# Sequence variants of a minibinder against a Magnetococcaceae 8-oxo-dGTP diphosphatase

Target, 8-oxo-dGTP diphosphatase: MSAGGAGKPLLLVSAALIEDAAGRVLLTQRKPRAHLPLCWEFPGGKVEAGETPEAALMREMREEVGIEIADLKPWRFVSHDYATFHLLMPLFSCRIASGEPQALDVHAVAWFERDQLRALDWPPADEPLLEALLAQ

Starting binder, 67 residues: MEVYISARFRAFLREADRRGDADVVFRLLDKLLRLMARDDDDDDERGLYIDYAQIDENGNATLYFSR

All structures and the effects of all replacements are inferred from computational prediction rather than measured.

The site lies mainly on the target's strands. Binder strand 1 pairs with one of them, V3 and I5 forming backbone hydrogen bonds with target L10 and K8, respectively. In binder helix 1, R10 forms a salt bridge with target D81, and D17 rests against target F77. Binder helix 2 lays V25, F26, L29 and L33 across a largely nonpolar surface that includes target L12, P53, P74, F77, L88, P90 and F92.

Each variant is made from, and compared with, the parent sequence, meaning the best design up to that point. Replacements always refer to the binder.

## Helix contacts with the target's strands

Adding L13Q to the binder is expected to make binding far weaker. In the parent sequence, L13 of helix 1 only grazes target F77, S79, H86 and L88, yet with glutamine the binder has no reliable placement. A polar amide may be costly in this sheltered space, where it would give up water without necessarily finding a hydrogen-bond partner. The starting sequence is retained.

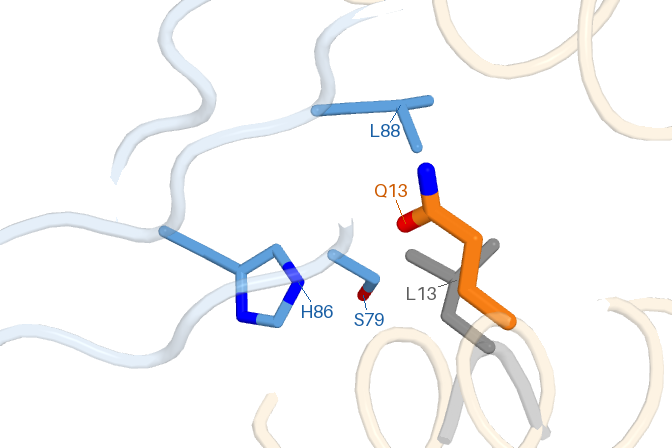
L13Q overlaid on the parent pose near target S79, H86 and L88, with the old side chain gray, the new one orange and target residues blue. These views use one predicted model apiece and draw its polar contacts as dashes; a bond that most other predictions lack is treated as absent in the text.

The variant with R10H, L13T and F26W is predicted to bind far more loosely than the parent sequence and is dropped. Its pose is uncertain, so only the original contacts offer clues. Histidine is shorter than arginine and mostly uncharged, making it a doubtful partner for target D81, and threonine offers less nonpolar surface than leucine. Tryptophan may crowd the patch of target P74, P90 and F92 that binder F26 covers. These effects cannot be separated here.

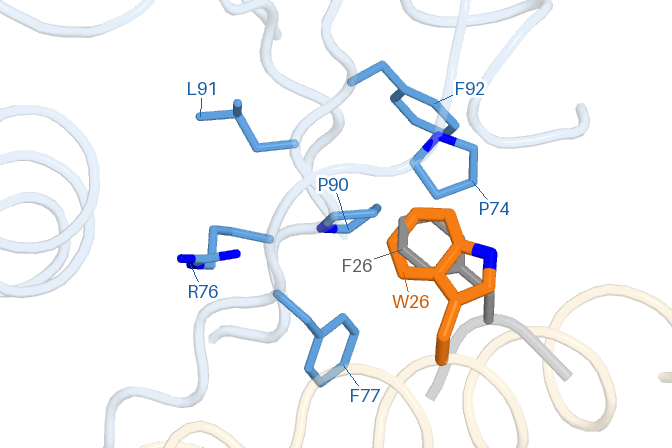
F26W with target P74, R76, F77, P90, L91 and F92.

Taken together, I5V, L29G and M36E are a large predicted loss for binding, and none is adopted from this variant. In the parent sequence, I5 lies against target L10 and H86, L29 meets target L12, L88 and P90, and M36 has no persistent partner. The variant yields no dependable complex. Glycine removes a central side chain and tends to destabilize helices, which makes it a plausible but unproven cause.

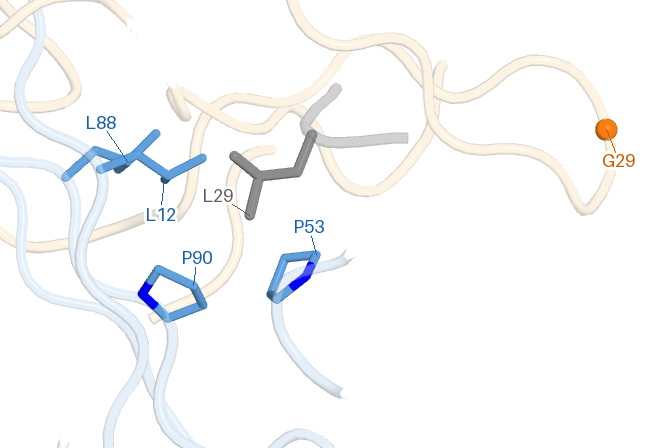
L29G overlaid on the parent pose, with target L12, P53, L88 and P90.

With L13G, A16I and L29M, modelled binding deteriorates sharply, and the parent sequence stands. The new contacts cannot be assigned with confidence. Glycine strips away the binder side chain near target S79 and L88, isoleucine adds branched bulk where binder A16 just reaches target F77, and methionine changes the shape presented to target L12 and P90. Any of these could contribute.

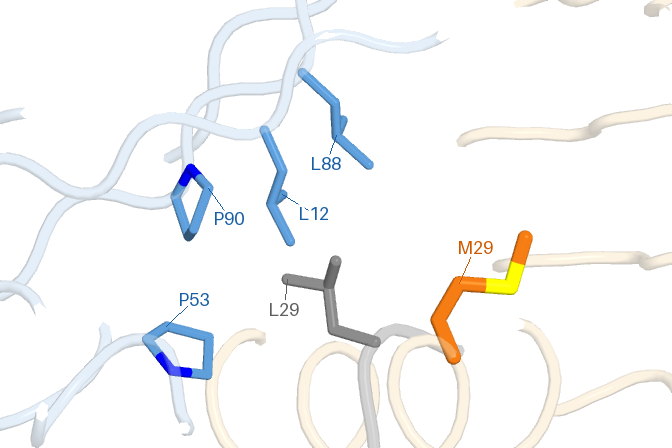
L29M overlaid on the parent pose, with target L12, P53, L88 and P90.

Introduced into the parent sequence, L13G, A16H and L32Y produce a large computed loss in binding and are discarded. The original residues touch the target only lightly, with binder L32 at the edge of target L10, and the variant has no well-defined pose. Larger rings may fit poorly at binder positions 16 and 32. Loss of binder L13 is also suspect, given the effect of L13Q alone.

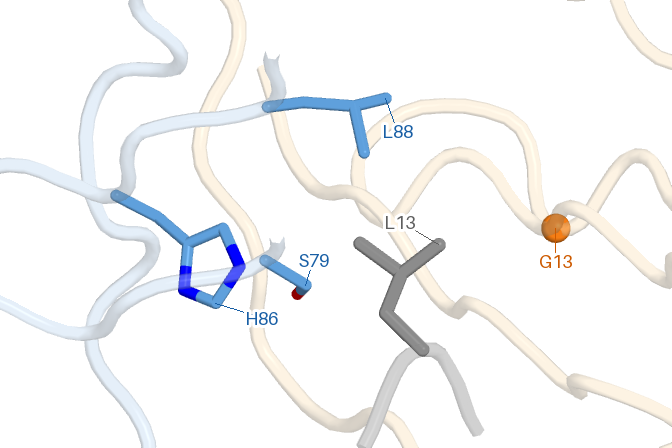
L13G overlaid on the parent pose, with target S79, H86 and L88.

## The surfaces around target F77, P90 and D81

Against the target, the variant with E2V, D17Y and A22F is predicted to perform better than the parent sequence. Binder Y17 keeps the contact with target F77 and extends to target P128, lying against it and hydrogen bonding to its backbone. Where binder A22 only skims target W75 and F77, F22 sits against target R76 and F77. Binder V2 gains a marginal contact with target P9, and binder L13 settles against target S79. Fuller aromatic coverage around target F77 is the likeliest explanation, although no replacement is isolated. This variant becomes the parent sequence.

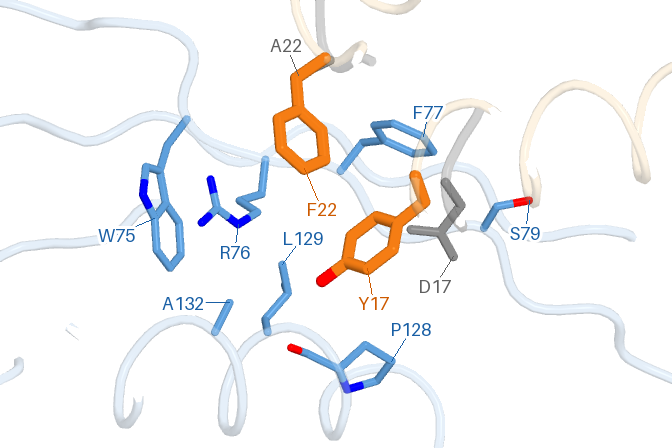
D17Y and A22F with target W75, R76, F77, S79, P128, L129 and A132.

Adding L29K, Y49S and R67Q is expected to make binding much weaker, and the set is not carried forward. No trustworthy pose emerges. Lysine would bring a charge among nonpolar target L12, L88 and P90, probably at a high desolvation cost. Serine also removes the binder ring that lies on target G4, so the loss may have several sources. Binder R67 has no regular contact to lose.

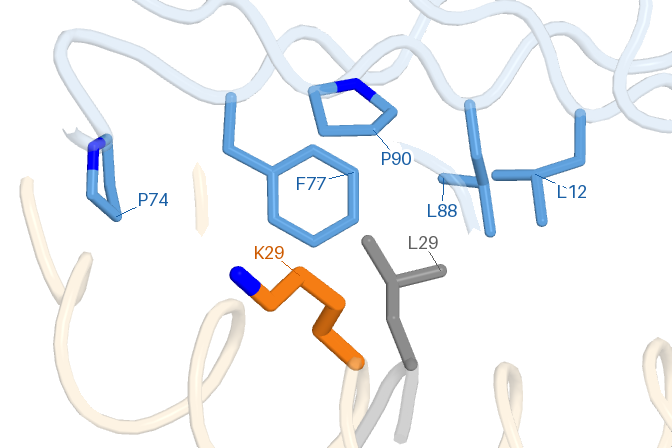
L29K with target L12, P74, F77, L88 and P90.

The R10Y and F26E variant is modelled as a far looser binder than the parent sequence, which is kept. Its position on the target is unresolved. Tyrosine cannot reproduce the salt bridge with target D81, while glutamate substitutes a carboxylate for the ring covering target P74, R76, P90 and F92. Any attraction to target R76 appears insufficient to offset the combined changes.

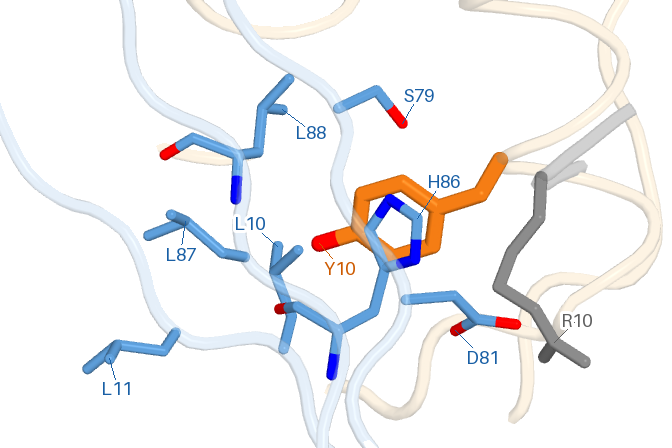
R10Y overlaid on the parent pose, with target L10, S79, D81, H86 and L88.

## The strand pairing and the patch around target L88

On its own, I5V is a predicted gain for binding. Like isoleucine, binder V5 forms a backbone hydrogen bond with target K8 and lies against target L10 and H86, so the contacts do not explain the difference. Valine retains the beta branching that suits a strand, and its smaller size may fit more easily. The earlier loss with I5V, L29G and M36E therefore probably arises from the other replacements. I5V joins the parent sequence.

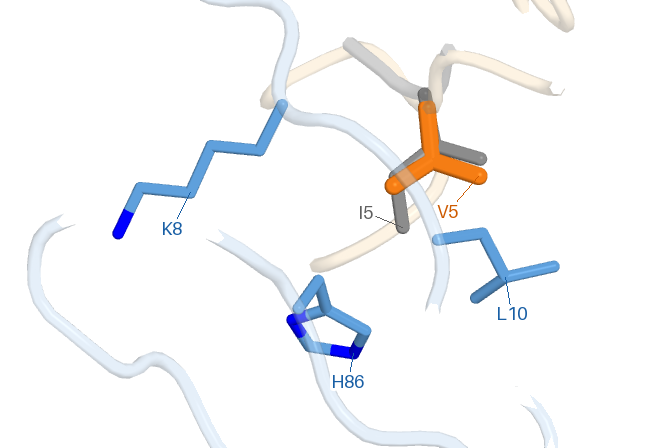
I5V with target K8, L10 and H86.

With V5L, L13M and F22V, computed binding falls far below that of the parent sequence. Binder L5 preserves the strand contacts, but M13 meets target L88 instead of F77 and S79. Binder V22 retains target F77 and no longer reaches R76. Elsewhere, binder Y17 loses its hydrogen bond to target P128, and binder F26 also parts from target R76. The spread of these changes suggests that both helices sit differently. The variant is rejected.

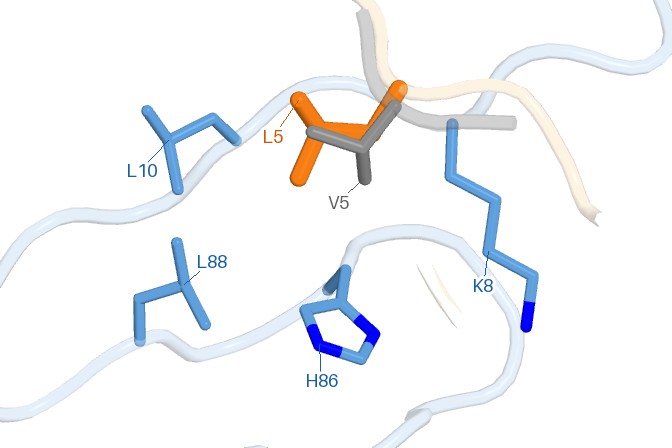
V5L with target K8, L10, H86 and L88.

Introduced alone into the parent sequence, L29M produces essentially no net change in predicted binding. Methionine maintains the contacts with target L12, L88 and P90 and adds F77. Binder L13 gains target L88, while binder V3 loses its packing against target L10. Position 29 thus seems to accept another nonpolar residue of similar size, which points to L13G or A16I in the earlier variant containing L29M. Leucine stays.

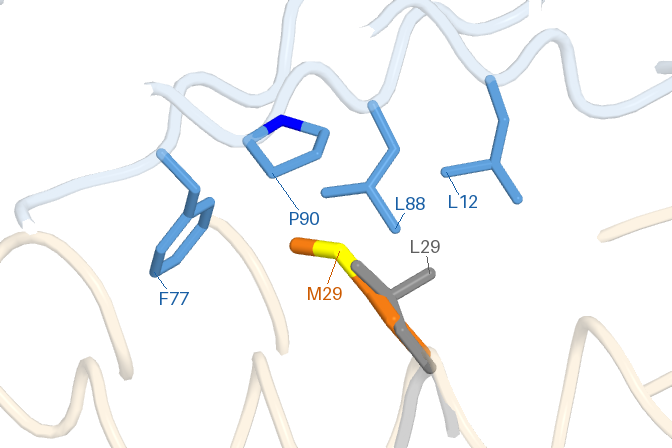
L29M with target L12, F77, L88 and P90.

Against the target, the L13F variant is expected to perform worse than the parent sequence. Phenylalanine keeps target F77 and S79 and adds L88, but binder V3 no longer nestles against target L10. That contact also disappears with the neutral L29M, so it is unlikely to be the whole cause. Considered alongside L13Q, the result suggests that position 13 needs leucine's shape as well as its nonpolar character. Binder L13 is retained.

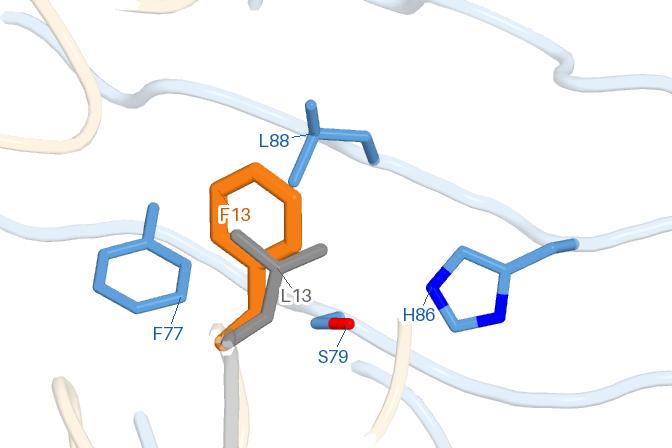
L13F with target F77, S79, H86 and L88.

## The flanks of the interface and the supporting scaffold

Adding D23E and L33M to the binder is expected to make binding tighter. Neither acidic residue at binder position 23 contacts the target consistently. Binder M33 touches target L12 and P53, just as L33 does in the parent sequence, and binder L13 picks up target L88. Flexible methionine may adapt better to this patch, and glutamate favors helices more than aspartate does, but their contributions are not separated. Both are carried forward.

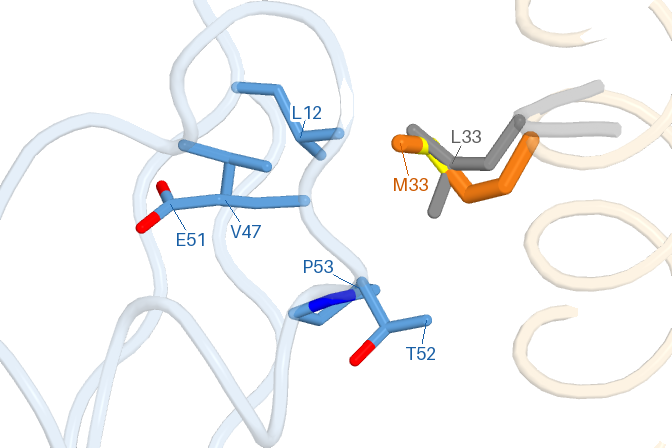
L33M with target L12, V47, E51, T52 and P53.

The D51L variant is predicted to bind more tightly than the parent sequence and takes its place. This position on binder strand 2 has no lasting target contact before or after, so the interface offers no direct explanation. Aspartate is a poor strand former, and leucine may help stabilize the fold that presents the binding residues.

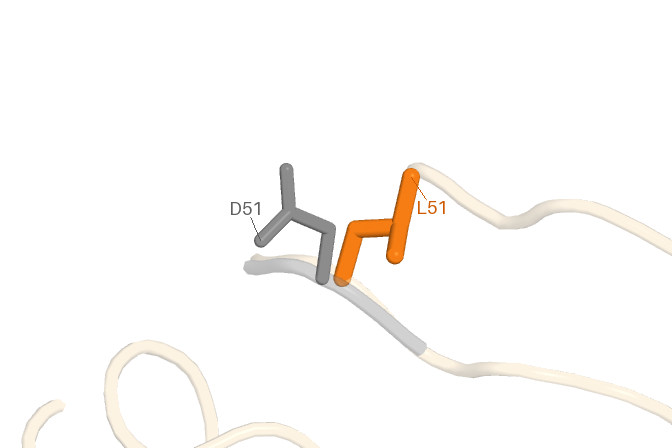
D51L in the binder, with no target residue close enough to be drawn.

In combination, R34P and F65Y are about neutral for predicted binding. Neither position, in binder helix 2 and strand 3 respectively, engages the target in either sequence. Tyrosine is a conservative substitute for phenylalanine, whereas proline usually disturbs a helix, and this outcome does not establish that it is harmless to folding. The parent sequence is unchanged.

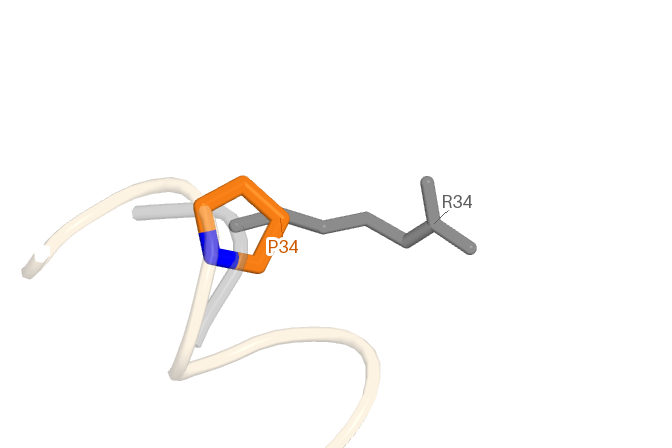
R34P in the binder, with no target residue near enough to appear.

With R10Y alone, modelled binding deteriorates severely, and arginine is kept. Binder R10 lies along target K8, D81 and H86 and pairs its charge with D81, whereas the tyrosine variant cannot be placed reliably. The salt bridge and the long, flexible side chain apparently outweigh any repulsion from target K8. R10Y could also account for the earlier loss alongside F26E, leaving the effect of that glutamate undetermined.

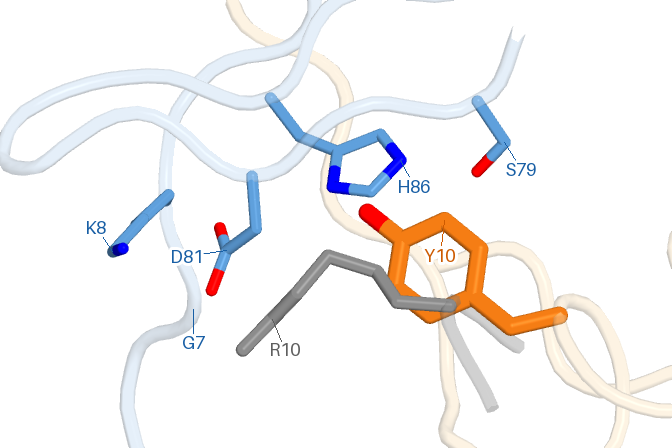
R10Y with target G7, K8, S79, D81 and H86.

Introduced into the parent sequence, L32Q produces a large loss in predicted binding and is not adopted. Leucine and glutamine both merely brush target L10, so the contacts leave the result unexplained. Binder L32 may support the nonpolar packing that holds helix 2 in place, a role for which an amide is poorly suited.

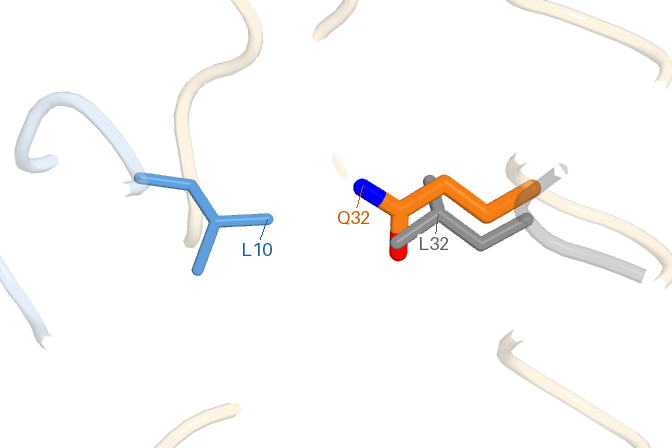
L32Q with target L10.

Against the target, the D30A and M36I variant is computed to perform on par with the parent sequence. Both positions lie in binder helix 2 and lack sustained target contacts before and after, consistent with a minor role in recognition. Neither replacement is kept.

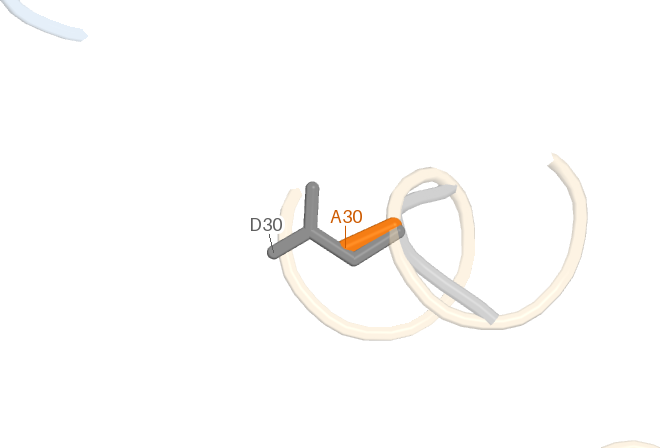
D30A in the binder, with no target residue within drawing range.

## The complete interface

The best design overall carries E2V, I5V, D17Y, A22F, D23E, L33M and D51L. It is predicted to bind far better than the starting sequence, with a confidently modelled interface.

Final binder: MVVYVSARFRAFLREAYRRGDFEVVFRLLDKLMRLMARDDDDDDERGLYILYAQIDENGNATLYFSR

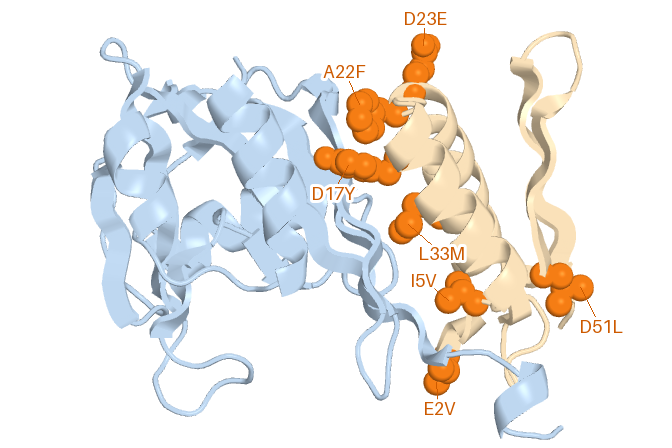
The final complex, with the target pale blue, the binder pale orange and side chains that differ from the start shown as orange spheres.

The predictions favor a binder that pairs a strand with the backbone of target K8 and L10, here through V3 and V5, with valine preferred to isoleucine at position 5. Beside this strand, they favor arginine at binder position 10, facing target D81, and leucine at position 13, facing target F77 and S79.

Across the nonpolar surface, the favored design places leucine at binder position 29 against target L12, L88 and P90, with methionine about equivalent. It retains binder F26 over target P74 and F92. Aromatic binder residues at 17 and 22 flank target F77 and reach P128 and R76, while binder M33 meets target P53, although support for these choices comes only from combined replacements. Away from the target, leucine is preferred to aspartate at binder position 51.

The clearest replacements to avoid are R10Y, L13Q, L32Q and, less severely, L13F, each of which lowers predicted binding alone. Glycine at binder position 13 or 29 and charge at 26 or 29 appear only in strongly disfavored combinations. Even where a binder side chain scarcely reaches the target, as at position 32, the predictions can favor keeping it nonpolar.